User: The target is the CRISPR-associated endoribonuclease Cas2. The site is a face of beta strands where nonpolar side chains lie beside charged ones, so a binder must cover the greasy surface without stranding charges away from water. How does a helical, 64-residue minibinder manage that?

Target sequence: MYAIIVYDVGVERIDAVRHILKKYLTWIQNSAFEGEITTGKLEEVRILIANVIDKEKDSVVVYSINNPAWIEKKTWGRDKGTTDNVL

Starting binder: SPIERRIQRVKRRISEFLRQGKISPRQAEILRPMASVAENAAPGKDETVKRILKAIEEVLDRAA

This is the structural model for those sequences.
């Protein structure tokens, strides 16, 4: 699948988040990475990110595009009105 | 530039498809930030921008 990850993370944790993301994905611009990733690798990213973010303050939004045209939006950390597991 | 024109076309298509009911408000809330990521990409990221735009376009083409 193709994924875009956009993050809003406190300055003291942002380097750790970027370090994790660059191992799996390609940097695009401030606060965003993208690339082809398997579901299994994305779950690895989720676990690593969960260990370094503040779940009450930080937000990581994942846009997943599957073929055929299925888009899923997930948010890790603080829930800013985004729902998990959109069909 | 051709890429900038392609970005603007994608943004217009998202809005038009939403108005026509071809995509839902939820789908537009997903596609618009993706288009914004492409629009704000750092210099030298043309191939990445094209890849993001292609992903959006494939969704829109299937919704047409």

Expert: We can compare each binder mutation with the current lead, meaning the best design so far. All structures and binding effects here are computed predictions, not experimental measurements.

User: What's the binding verdict on I30Y in the first trial?

Expert: Unfavorable: weaker predicted binding. Binder I30, on helix 2, rests against target Y63, I71 and K73. Tyrosine keeps K73 but trades the other two for target V86 and a hydrogen bond to D84, while binder R51 loses its salt bridge to target E36. The new bond probably cannot repay the lost nonpolar packing.

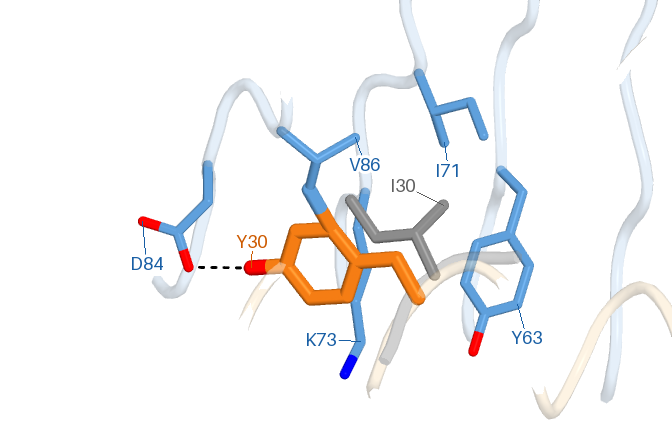
I30Y, with the old side chain gray, the new one orange, and target Y63, I71, K73, D84 and V86 blue. Only one of the repeated predictions is pictured each time, with dashes for its possible hydrogen bonds; only those that persist from model to model count as bonds in the text.

User: Which binds more tightly, the E58F variant or the current lead?

Expert: Neither; they are predicted to be about equivalent. Binder E58, on helix 3, has no lasting target contact, and phenylalanine only grazes target N67. Contacts shuffle elsewhere, but the ring seems to find little to cover. The starting design stays.

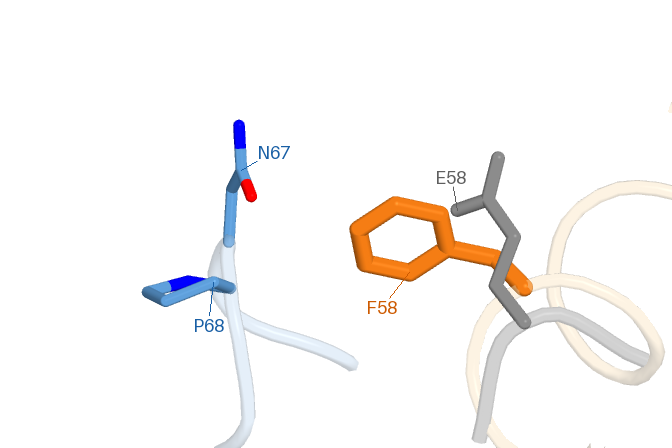
E58F beside target N67 and P68.

User: Should M34Q be considered a downgrade?

Expert: Yes, a large predicted downgrade. Binder M34, on helix 2, nestles among target I4, Y63 and I65. The glutamine variant cannot be placed reliably, so its contacts are unknown. Burying an amide among these side chains would plausibly cost hydrogen bonds to water.

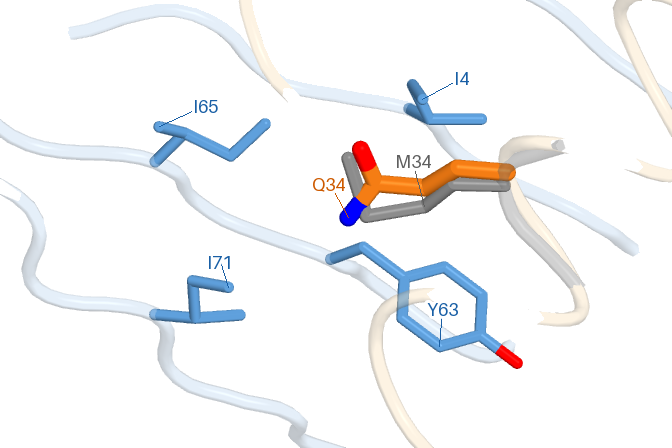
M34Q laid onto the earlier design's pose, with target I4, Y63, I65 and I71.

User: Does the M34Y variant bind less well than the current lead?

Expert: Yes, less well in the prediction. Tyrosine retains methionine's partners, adds target Y2, and hydrogen bonds to the backbone of target Y2 and Y63. Those gains do not explain the decline, though a rigid ring may fit less comfortably than a flexible chain.

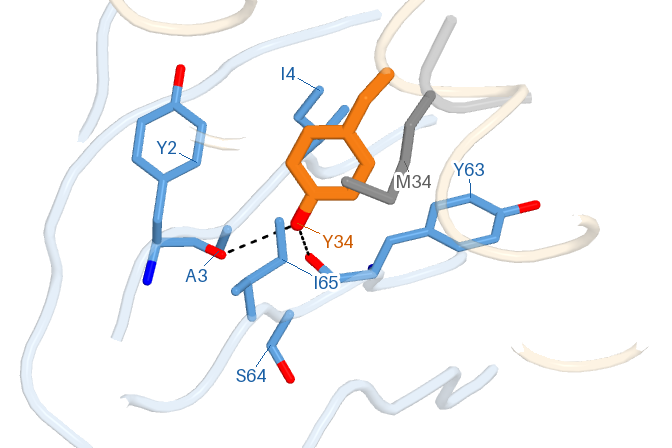
M34Y among target Y2, I4, Y63 and I65.

User: Suppose I introduce R51G. What happens to binding?

Expert: Predicted binding decreases. Binder R51, on helix 3, lies against target Y2 and forms a salt bridge with target E36. Glycine keeps neither interaction, and its flexibility may also loosen the helix.

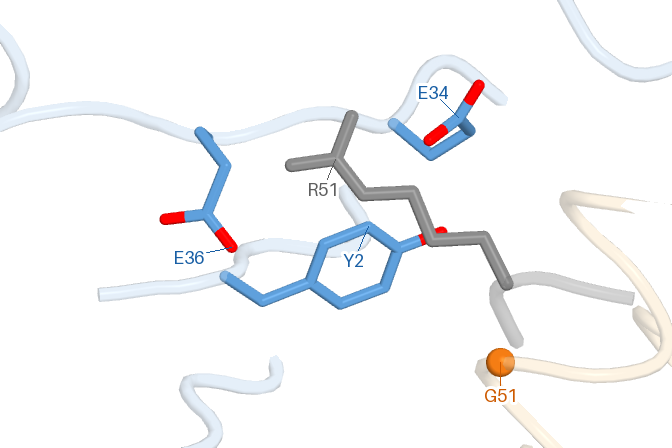
R51G with target Y2, E34 and E36.

User: What's the verdict on I52V?

Expert: Favorable: stronger predicted binding, so this becomes the current lead. Binder I52, on helix 3, contacts target Y2 and I4. Valine, one carbon smaller, touches target I4 and E34, and its backbone hydrogen bonds to target Y2. Binder R51 also switches its salt bridge from target E36 to E34. The trim may let the helix settle more snugly.

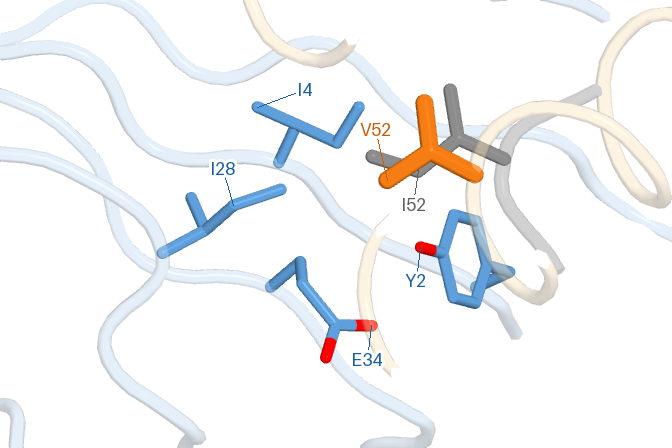
I52V with target Y2, I4, I28 and E34.

User: Compare V49A with the current lead: which binds more tightly?

Expert: The current lead, by a wide predicted margin. Binder V49, on helix 3, only brushes target I28, yet alanine loses more than that touch. The binder shifts, separating its I30, P33 and M34 from target I71, Y63 and I4 respectively, though other contacts form. Valine may brace the binder's own fold.

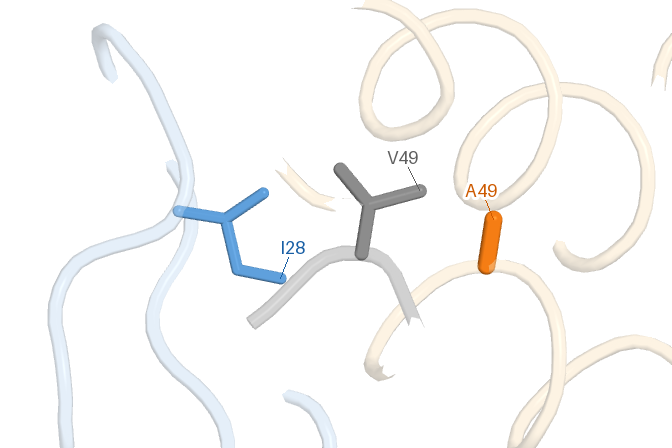
V49A near target I28.

User: Would R26Y count as a downgrade?

Expert: No, a predicted upgrade, and it joins I52V in the current lead. Binder R26, on helix 2, leans on target N85, whereas tyrosine hydrogen bonds to the backbone of target K73. That link to a strand may anchor this end of the helix.

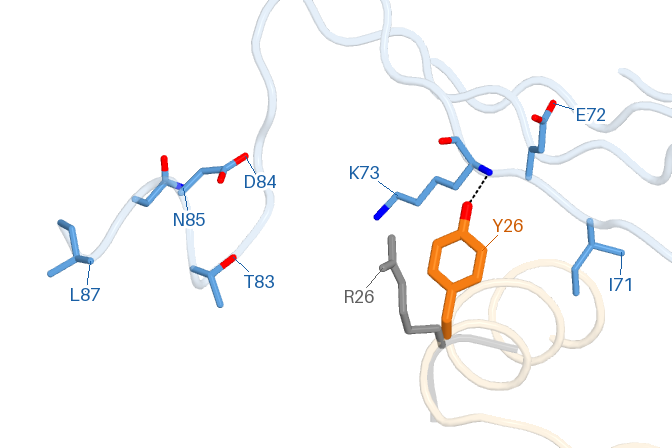
R26Y with target I71, E72, K73 and N85.

User: Does the K45Q variant bind less well?

Expert: Yes, far less well by prediction. Binder K45, in a loop, lies along target W27 and hydrogen bonds to its backbone. Glutamine yields no dependable bound arrangement. Lysine's long carbon chain and positive tip may suit the aromatic ring and backbone oxygen better than a shorter, neutral amide.

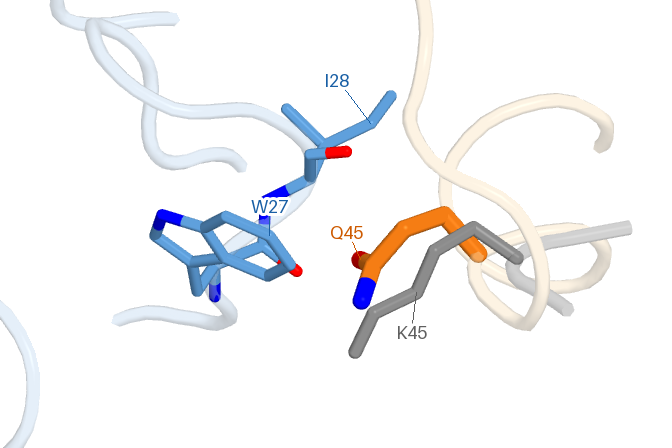
K45Q laid onto the earlier design's pose, with target W27 and I28.

User: What happens to binding if I introduce Y26E?

Expert: Computed binding decreases. Glutamate gives up tyrosine's hydrogen bond to the target K73 backbone and touches target N85, as arginine does. Binder R62 also loses target P68. This supports the idea that reaching the strand matters, and binder Y26 stays.

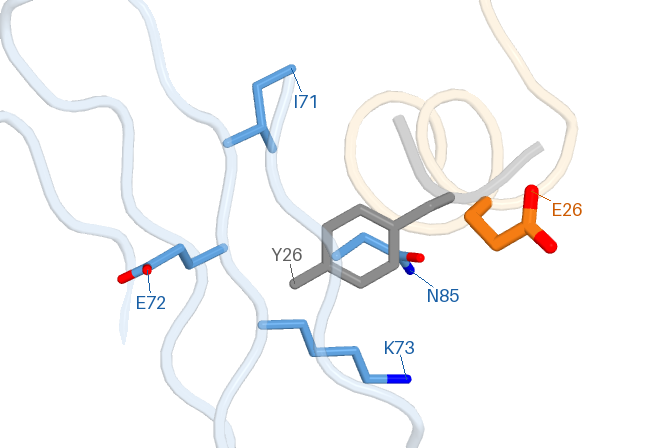
Y26E with target I71, E72, K73 and N85.

User: What's the binding verdict on A41N?

Expert: Very unfavorable: much weaker predicted binding. Binder A41, in the loop, sets its methyl group against target I28. With asparagine, the binder's placement is uncertain. A larger, polar group may be hard to accommodate where the loop meets the target strand.

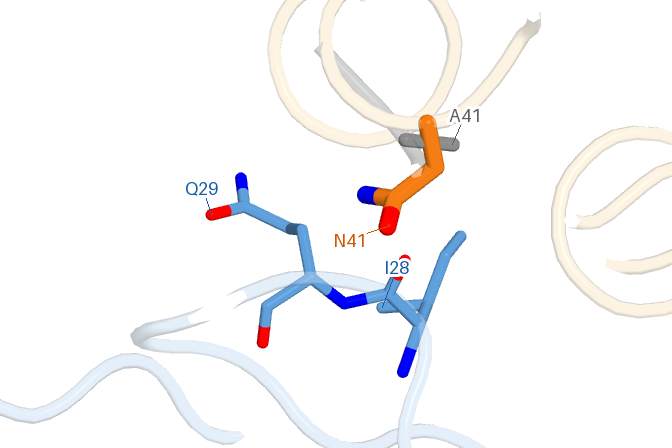
A41N laid onto the earlier design's pose, with target I28 and Q29.

User: Between R51Y and the current lead, which binds more tightly?

Expert: The current lead is predicted to, by far. Tyrosine exchanges arginine's salt bridge with target E34 for contact with target Y2 and I65. Farther away, binder Y26, Q27 and I30 lose their links to target K73, I71 and E72 respectively. Together with the glycine trial, this suggests that the positive charge matters.

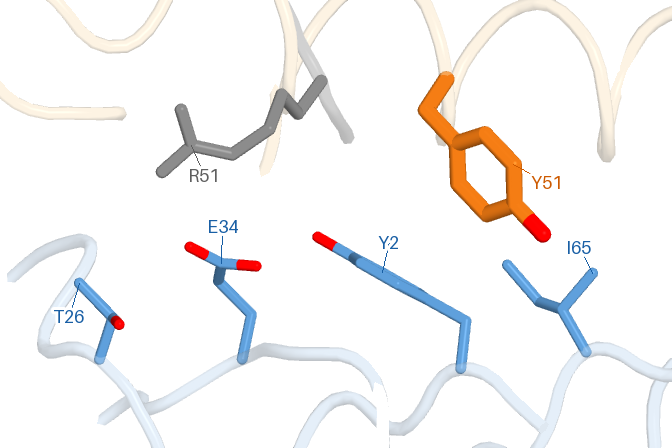
R51Y with target Y2, T26, E34 and I65.

User: Is N40L a downgrade from the current lead?

Expert: Yes, a steep one in the prediction. Binder N40, on helix 2, only skims target Q29, and the leucine variant has no trustworthy placement. So faint a contact does not explain so large an effect.

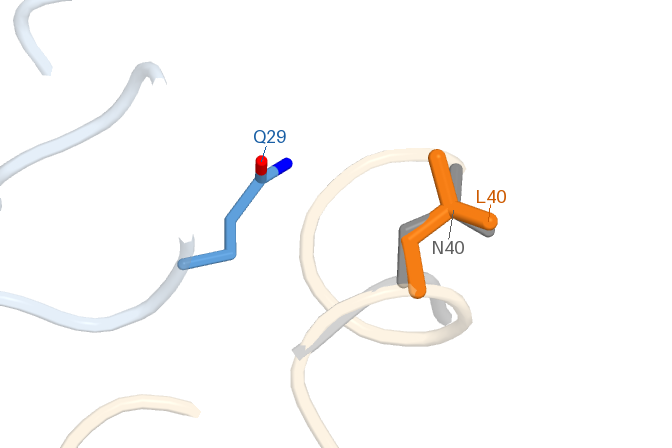
N40L laid onto the earlier design's pose, with target Q29.

User: Does the P33I variant bind less well?

Expert: Yes, it is expected to bind less well. Proline and isoleucine both touch target Y63 from helix 2, but with isoleucine, binder M34 loses target Y63 and binder V37 loses target A32. The branched replacement may nudge its neighbors out of position.

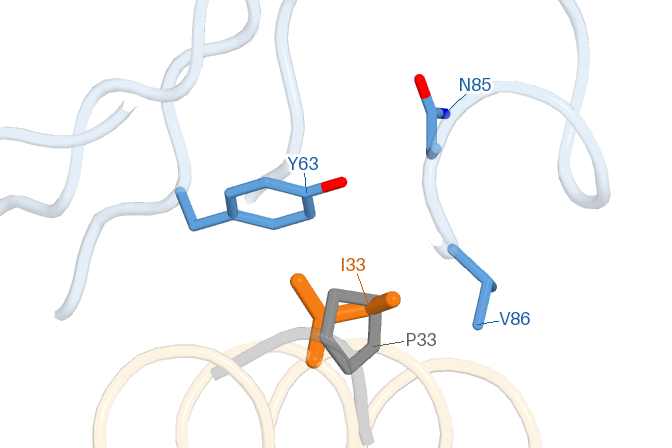
P33I with target Y63, N85 and V86.

User: Say I introduce A41L. What happens to binding?

Expert: Predicted binding falls sharply. Alanine fits against target I28, while leucine leaves no reliable complex to inspect. Since nonpolar leucine fares badly just as polar asparagine does, size is the likelier problem.

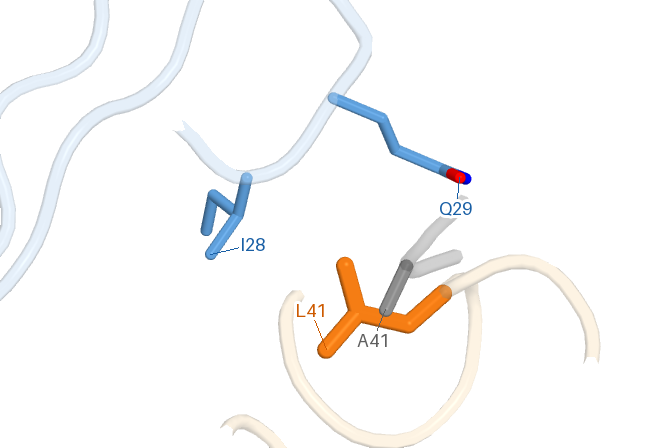
A41L beside target I28 and Q29.

User: What's the verdict on A55W?

Expert: Strongly unfavorable: much weaker modelled binding. Binder A55, on helix 3, touches target Y2. Tryptophan keeps that and reaches target I65, but binder V52 loses its hydrogen bond to target Y2 and its contact with target E34. Binder V59 also moves from target I65 to P68 and I71. The bulky ring may wedge the helix out of place.

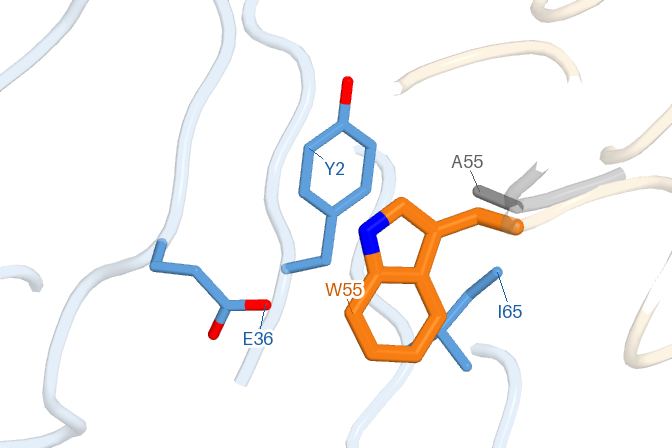
A55W with target Y2, E36 and I65.

User: Which binds more tightly, the T48A variant or the current lead?

Expert: The T48A variant, by a large predicted margin, making it the current lead. Threonine and alanine both contact target I28 and E34 from helix 3. With alanine, binder K45, R51 and V59 gain target I28, Y2 and P68 respectively, although binder M34 loses target Y2. Alanine is smaller and favors helices more, which may improve the seating of the surrounding residues.

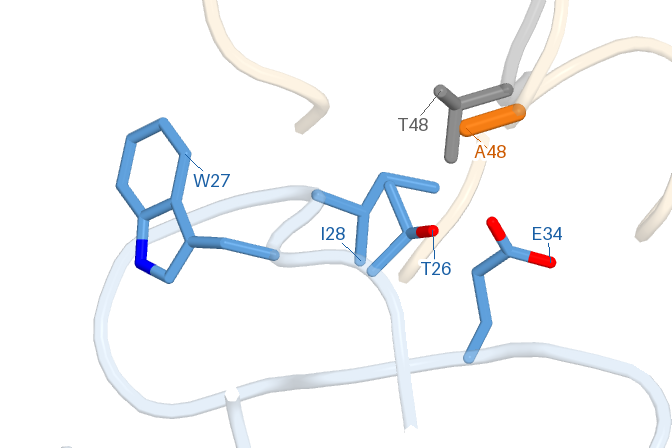
T48A with target T26, W27, I28 and E34.

User: Does the A41M variant bind less well than that design?

Expert: Yes, far less well in the prediction. Alanine's packing against target I28 gives way to glancing contact with target I28 and Q29. Binder Y26 loses target E72, and binder V59 loses target P68. Even flexible methionine seems too large here.

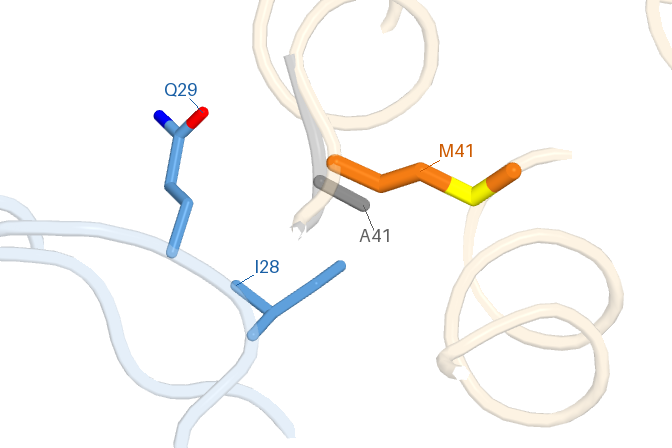
A41M beside target I28 and Q29.

User: What happens to binding with M34W?

Expert: Predicted binding drops greatly. Tryptophan keeps methionine's contacts with target I4 and Y63 but swaps target I65 for I71. Binder Y26, L31 and V37 lose target E72, I71 and I4 respectively, suggesting that the large ring crowds out its neighbors.

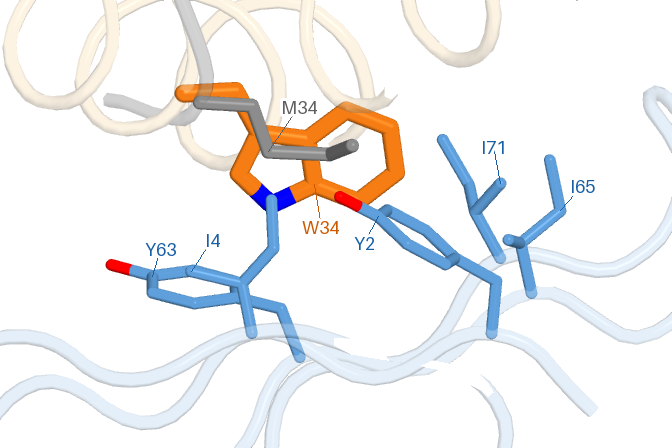
M34W among target Y2, I4, Y63, I65 and I71.

User: Which design comes out best overall?

Expert: The one carrying R26Y+T48A+I52V. It is predicted to bind far better than the start, and its interface is modelled with confidence.

Final binder: SPIERRIQRVKRRISEFLRQGKISPYQAEILRPMASVAENAAPGKDEAVKRVLKAIEEVLDRAA

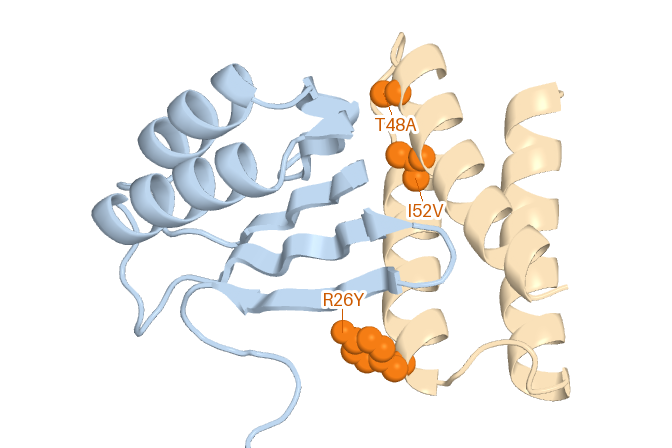
The whole final complex, with the target pale blue, the binder pale orange and the side chains of R26Y+T48A+I52V as orange spheres.

User: So what does this target want from a binder?

Expert: The predictions favor a nonpolar center of moderate bulk. Binder I30, P33, M34 and V37 together cover target I4, I28, A32, Y63, I65 and I71. Methionine outranks both an amide and aromatic rings at binder position 34, and isoleucine outranks tyrosine at 30.

Alongside that center, they favor small side chains: binder A41 and A48 against target I28, V52 against target I4, and A55 against target Y2.

Around the rim, they favor polar groups with specific partners. Binder Y26 and K45 bond to the backbones of target K73 and W27 respectively, binder A42 pairs backbone to backbone with target I28, and binder R51 supplies a positive charge for target E34.

They argue against enlarging binder A41 or A55, replacing P33 with isoleucine, or giving up the basic side chains of K45 and R51. They also favor keeping binder N40 and V49, since a residue that hardly touches the target is not necessarily free to change.